Target, a transcriptional repressor from Terriglobia: MTKESFHVQSRNTRQKEAIRTAFLTEDRPLSPEETLNYAQEQVEGISIATIYRNISTLVEERWLTPVDIPGESTRYEVAGKGHHHHFRCNSCGKVFEMPGCGINGSNKPKLPRGFRATSHEFFLFGLCPSCK

Starting nanobody (VHH): DVQLVESGGGLVQPGGSLRLSCAASGDISSFVVLGWYRQAPGKQRELVATILGNYNTEYADSVKGRFTISRDNAKNTVYLQMNSLRPEDTAVYYCNAMKLGPNGPVDEYWGQGTLVTVSS

Predicted structure:
Amino acid sequence: MTKESFHVQSRNTRQKEAIRTAFLTEDRPLSPEETLNYAQEQVEGISIATIYRNISTLVEERWLTPVDIPGESTRYEVAGKGHHHHFRCNSCGKVFEMPGCGINGSNKPKLPRGFRATSHEFFLFGLCPSCK
Amino acid sequence: DVQLVESGGGLVQPGGSLRLSCAASGDISSFVVLGWYRQAPGKQRELVATILGNYNTEYADSVKGRFTISRDNAKNTVYLQMNSLRPEDTAVYYCNAMKLGPNGPVDEYWGQGTLVTVSS
């Protein structure tokens, strides 16, 4: 690598790494604002605009996947995880991963006549251990 | 497609003030982040200020206490009030807006820029 290539990697690389570290360390869906709060601990002066740009890039790279909770702003989580669902704390607003699928076998919802379900989304709302 | 048009730049003496305006062709209430950037000749474009939603502002350290970003959704306009101007504030100032996009986290828009020259 040339000297110029080495110098170009300093801030932008640190910002992207801080953002990836936030997602890997927290290991749960994060909002852009939550991502900013964690990344600011690693890189002083990082902006919310930088967070949105990096999340956009990471989604395009398929490193992150959006998590859409009805009526709320989008969160993002590390991609490539198996089928799982989400829990949102009503007090602090954090979103957590729930292991496994809660709708299967004997717990399947009944449908009106003639309806056939092809997919489902499952969200739980309540209080997390820190807020109970 | 949204267009952003900056105005209010010009020549001002050190210690003076300018107010930049950025008029949007569309409804700015739909944008999640609005911001001002600047680029001096031969330098990289740098962040000056952002506003997240309606009230959450951030500023570059070099402009804190001197510059104020605001938005007026009724006028589809974002402002940058620049006080106590210094020669090092000389740059082309660009308006930037980010909107949640249907195919990704954001769509990003830039204005053409307005020149601010601070010189005695």

The site is mostly helical, comprising target E33, L36, I48, A49, Y52, R53, S56, V59 and E60, with P66 and Y76 on strands and I46, S47 and T74 in loops. Both chains are numbered sequentially, without an antibody numbering scheme. All structures and binding effects described here are computed, and none is measured.

In the starting model, the binder's CDR1 (V32, V33) lies against target Y52 and I48, and its CDR2 (L52, E58) meets target E33 and I48. Binder Y37, in the framework, and M98 and E108, in CDR3, converge on target R53. Binder P105 and V106 extend the interface along the same helix.

## Candidate 1

The CDR3 substitution P105L is predicted to be beneficial. Proline contacts target I55, S56, V59 and Y76, whereas leucine keeps S56 and V59 and reaches E60. Binder V106 gains a backbone hydrogen bond to target S56, and binder E58 settles against target I48. Removing proline's backbone constraint may let the loop fit the helix better. This candidate becomes the current lead.

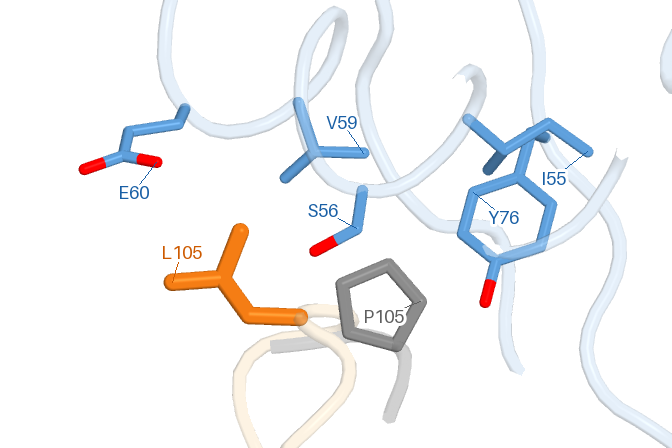
P105L beside target I55, S56, V59, E60 and Y76, with the old side chain in gray, the new one in orange and target residues in blue. Dashes in these pictures mark polar contacts in a single prediction; some don't hold up in repeat predictions, and the text doesn't count them.

## Candidate 2

G104R, in CDR3, is predicted to be neutral. Glycine only grazes target V59, P66 and Y76. Arginine rests against P66 and T74, hydrogen-bonds to T74 and forms a salt bridge with target D68. The cost of ordering and desolvating a long, charged side chain may cancel these gains. The lead is unchanged.

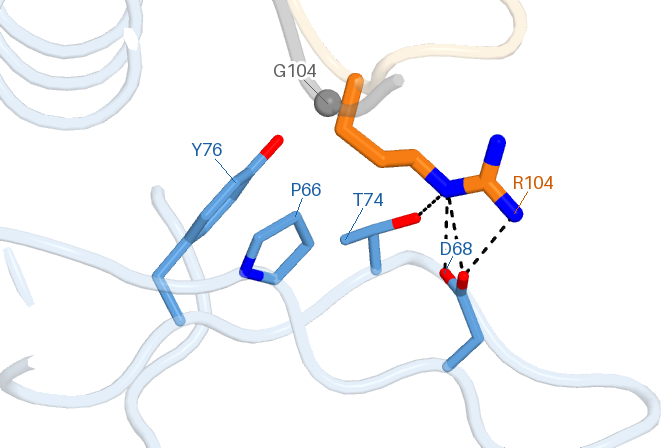
G104R with target P66, D68, T74 and Y76.

## Candidate 3

Combining E58W in CDR2 with G104R is predicted to be severely damaging. The complex cannot be modelled reliably, so the new contacts are unknown. Because G104R alone is neutral, suspicion falls on E58W: a bulky indole cannot accept the hydrogen bond that glutamate makes with the backbone of target I48, and it may not fit there. The pair is discarded.

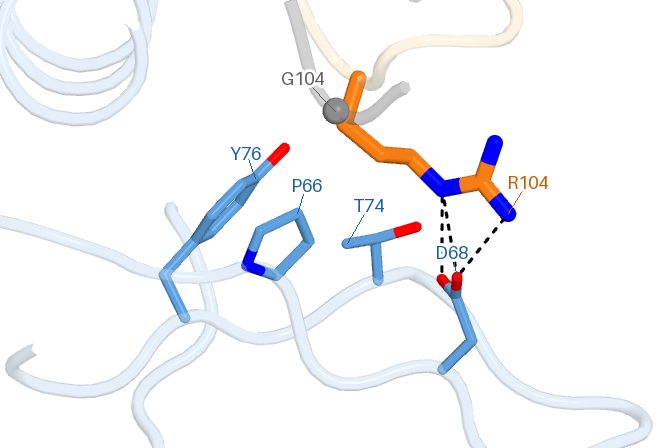
G104R in the double variant, with target P66, D68, T74 and Y76.

## Candidate 4

With N103R in CDR3, the predicted effect is negligible. Both side chains merely brush target V59 and P66. Elsewhere, binder L52 gains contact with target Y52 and binder N56 hydrogen-bonds to target E33. In exchange, binder E58 loses its hydrogen bond to target I48 and binder L105 leaves target S56. These shifts appear to balance, and the lead stands.

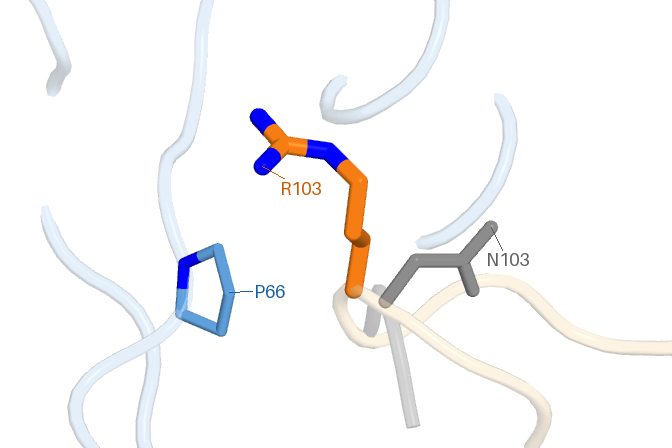
N103R near target P66.

## Candidate 5

The CDR3 substitution E108S underperforms by a wide margin in silico. Glutamate lies along target R53 and forms a salt bridge with it, while the short, uncharged serine hardly reaches it. Binder L105 also loses contact with target S56. The result suggests that R53 needs an acidic partner, and E108 is retained.

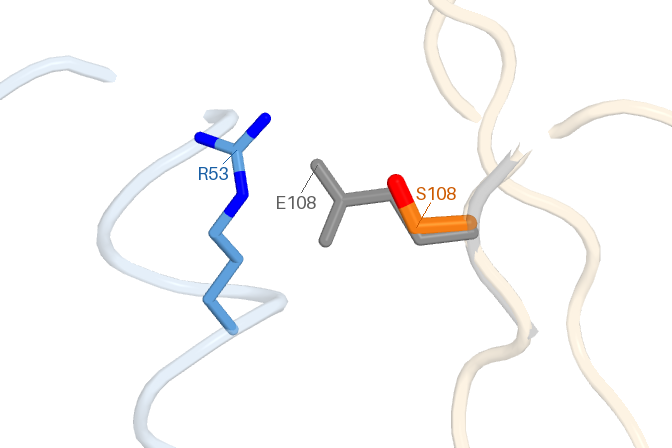
E108S with target R53.

## Candidate 6

Together, N96Y and G104Y in CDR3 are predicted to be deleterious. Both original residues make only marginal contact. Binder Y96 now meets target A49 and hydrogen-bonds to R53, while binder Y104 lies against target P66 and Y76 and hydrogen-bonds to D68 and, through its backbone, S56.

Binder M98 gains target Y52 but leaves R53, binder Y37 loses its hydrogen bond to R53, and binder L105 leaves target S56. The new rings may displace better interactions than they supply, although neither can be blamed individually. Neither is kept.

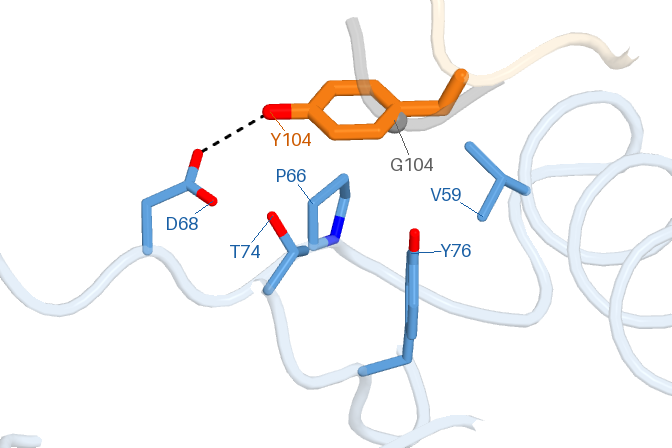
G104Y with target V59, P66, D68, T74 and Y76.

## Candidate 7

For L100W in CDR3, the predicted effect is strongly negative. Leucine sits at the fringe of target T74 and Y76, whereas tryptophan presses against target Y52 and Y76. Binder L52 gains target Y52, but binder V33 loses target I48. The large ring may shift the nanobody out of its preferred seat, so the lead keeps L100.

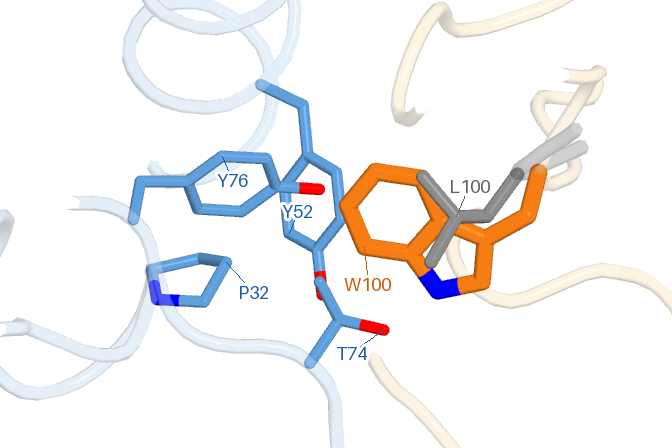
L100W with target P32, Y52, T74 and Y76.

## Candidate 8

G53S, in CDR2, outperforms the current lead in silico. Neither glycine nor serine makes lasting contact with the target. Nearby, however, binder N56 gains a hydrogen bond to target E33, and binder E58 comes to rest against target S47. Serine may act indirectly, restricting the loop to a shape that presents these neighbors well. The new lead carries P105L and G53S.

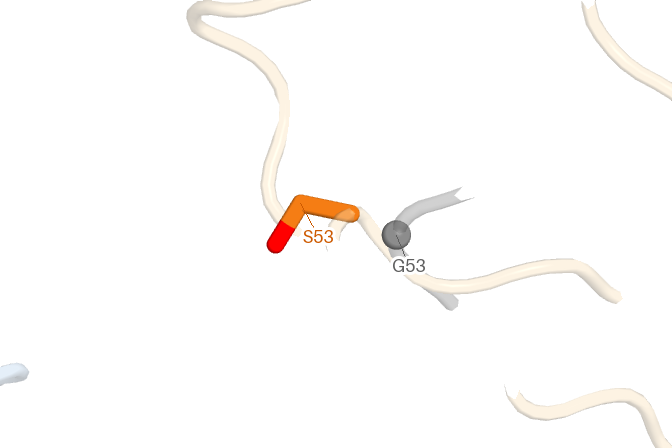
G53S, with no target residue close enough to be drawn.

## Candidate 9

L52A in CDR2, paired with N103S in CDR3, is predicted to be tolerated, with no net change. Alanine gives up leucine's contacts with target E33 and I48, and binder N56 loses its hydrogen bond to E33. Serine, like asparagine, only skims target V59 and P66. The contacts do not explain why these losses cost so little. The lead stays as it is.

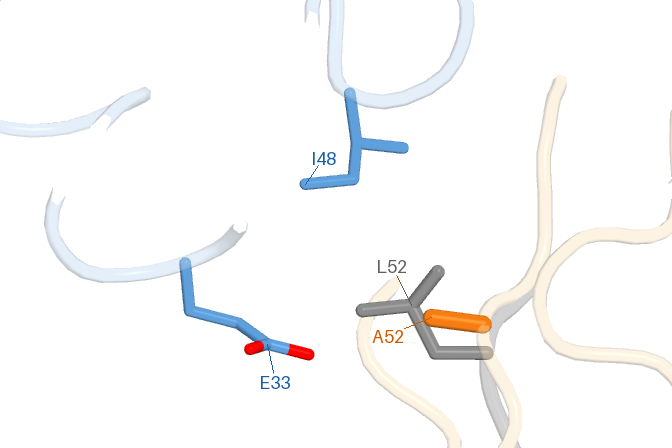
L52A with target E33 and I48.

## Candidate 10

V32S in CDR1 together with L100W is predicted to be highly deleterious. Serine preserves valine's contact with target Y52. Binder L100, which touches target T74 in the current lead, gives way to a ring wedged among target P32, Y52, I55 and Y76. L100W is already damaging alone and could account for the result, leaving the effect of V32S unresolved. Both are dropped.

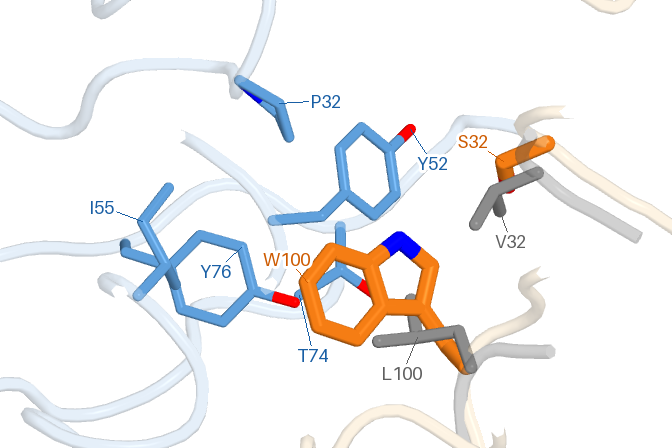
L100W and V32S with target P32, Y52, I55, T74 and Y76.

## Candidate 11

The CDR3 variant V106Y markedly underperforms in silico. Valine nestles against target Y52 and S56. Tyrosine keeps the Y52 contact and the backbone hydrogen bond to S56, loses the close fit against S56, and both touches and hydrogen-bonds to target Y76. These contacts do not readily explain so large a penalty, but the space may suit only a compact side chain. V106 is retained.

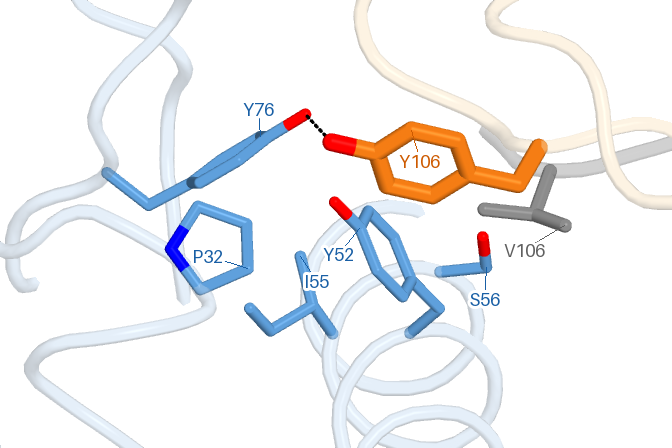
V106Y with target P32, Y52, I55, S56 and Y76.

## Candidate 12

When E58V in CDR2 accompanies M98Y in CDR3, the predicted effect is sharply negative, and no trustworthy binding arrangement emerges. In the lead, binder E58 contacts target S47 and I48, and binder M98 covers target A49 and R53. Valine cannot make glutamate's hydrogen bond to the I48 backbone, and a rigid tyrosine may fit poorly where flexible methionine lies. Either could be responsible, and neither is carried forward.

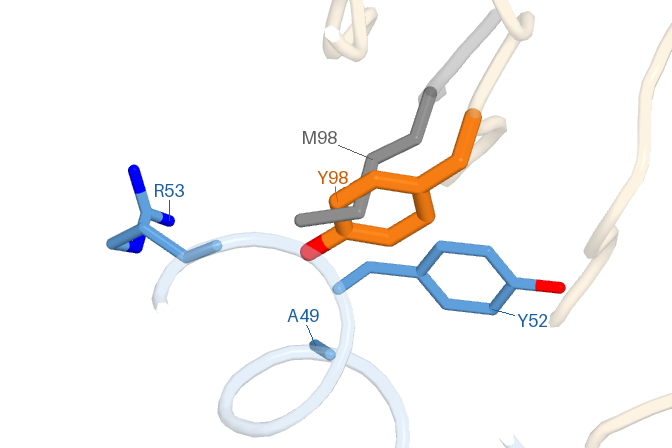
M98Y with target A49, Y52 and R53.

## Candidate 13

The CDR3 pair L100M and L105R is predicted to be neutral. Methionine trades leucine's contact with target T74 for a faint approach to Y52 and Y76. Arginine keeps target V59 and E60 and adds a salt bridge to E60, but loses S56. The charge pair may simply offset the lost packing, and the lead is unchanged.

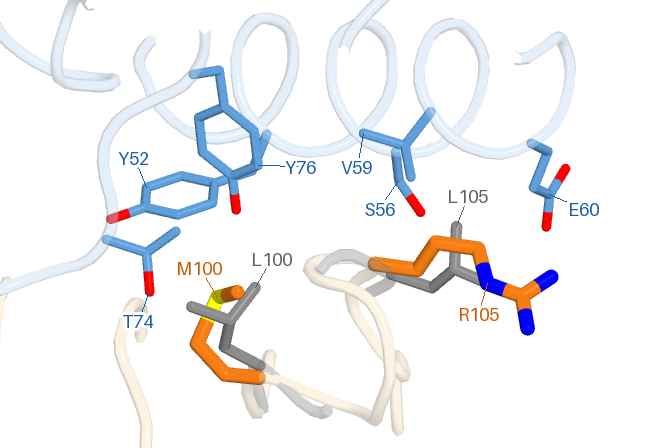
L105R and L100M with target Y52, S56, V59, E60, T74 and Y76.

## Candidate 14

N103S alone performs on a par with the current lead in silico. Either residue makes only glancing contact with target V59 and P66, consistent with a peripheral position. By comparison with candidate 9, this implies that L52A is also roughly neutral. N103S is not adopted.

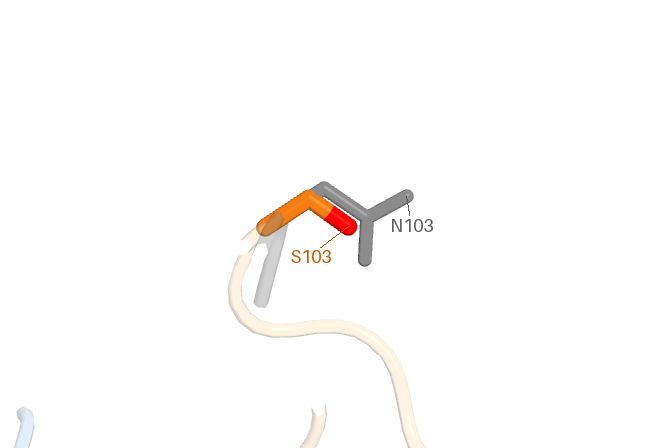
N103S, with no target residue near enough to appear.

## Candidate 15

L52Q in CDR2 combined with L105T in CDR3 is predicted to be advantageous. Glutamine preserves leucine's contacts with target E33 and I48 and adds a hydrogen bond to E33, giving that carboxylate a polar partner. The smaller threonine keeps target V59 but releases S56 and E60. The added hydrogen bond is a plausible source of the gain, though neither substitution is tested alone. Both enter the lead.

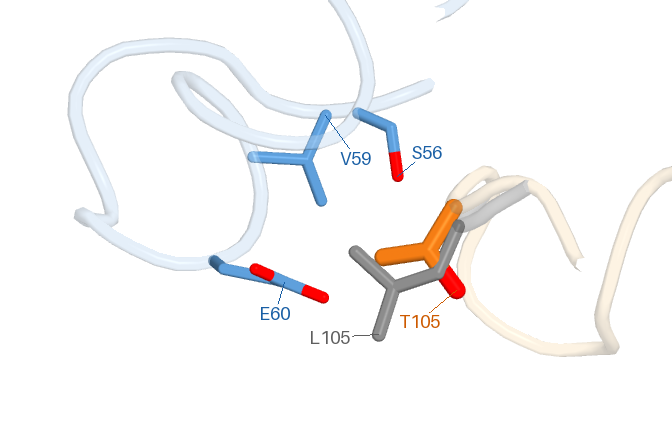
L105T with target S56, V59 and E60.

## Final design and target preferences

The best design overall carries L52Q, G53S and P105T relative to the start, which it far outperforms in silico, and its interface is modelled with confidence.

Final sequence: DVQLVESGGGLVQPGGSLRLSCAASGDISSFVVLGWYRQAPGKQRELVATIQSNYNTEYADSVKGRFTISRDNAKNTVYLQMNSLRPEDTAVYYCNAMKLGPNGTVDEYWGQGTLVTVSS

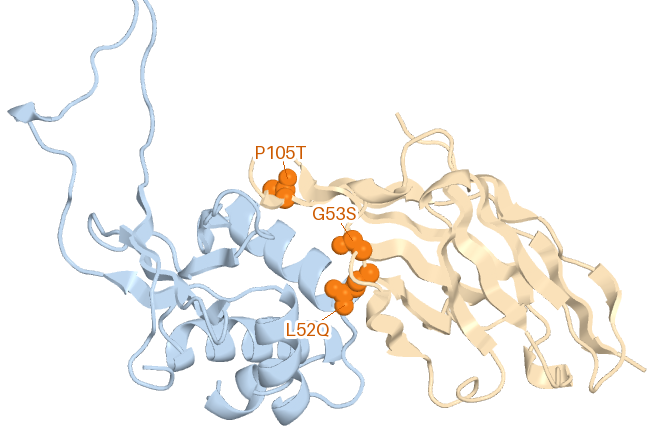
The final complex, with the target in pale blue, the binder in pale orange and side chains that differ from the start as orange spheres.

The predictions favor a binder that surrounds target R53 with an acid at 108, a hydrogen-bonding Y37 and a flexible, nonpolar M98. Target I48 and Y52 are served by the compact binder residues V32, V33 and V106, the last also bonding to target S56 through its backbone. In CDR2, the models favor serine at 53, glutamate at 58 beside target S47 and I48, and amides facing target E33, supplied by binder Q52, N54 and N56. At binder position 105, leucine is preferred to proline, and threonine works alongside Q52, with contact to target V59 common to all. Binder 103 is permissive, and G104 suffices, its backbone bonding to target Y76 in the final model.

The predictions disfavor removing the acid at 108 or placing large aromatics at 100 or 106. They also argue against replacing E58 or adding tyrosines at 96, 98 or 104, although that evidence comes only from paired substitutions. Extra salt bridges to target D68 or E60 bring no computed gain in the candidates that form them.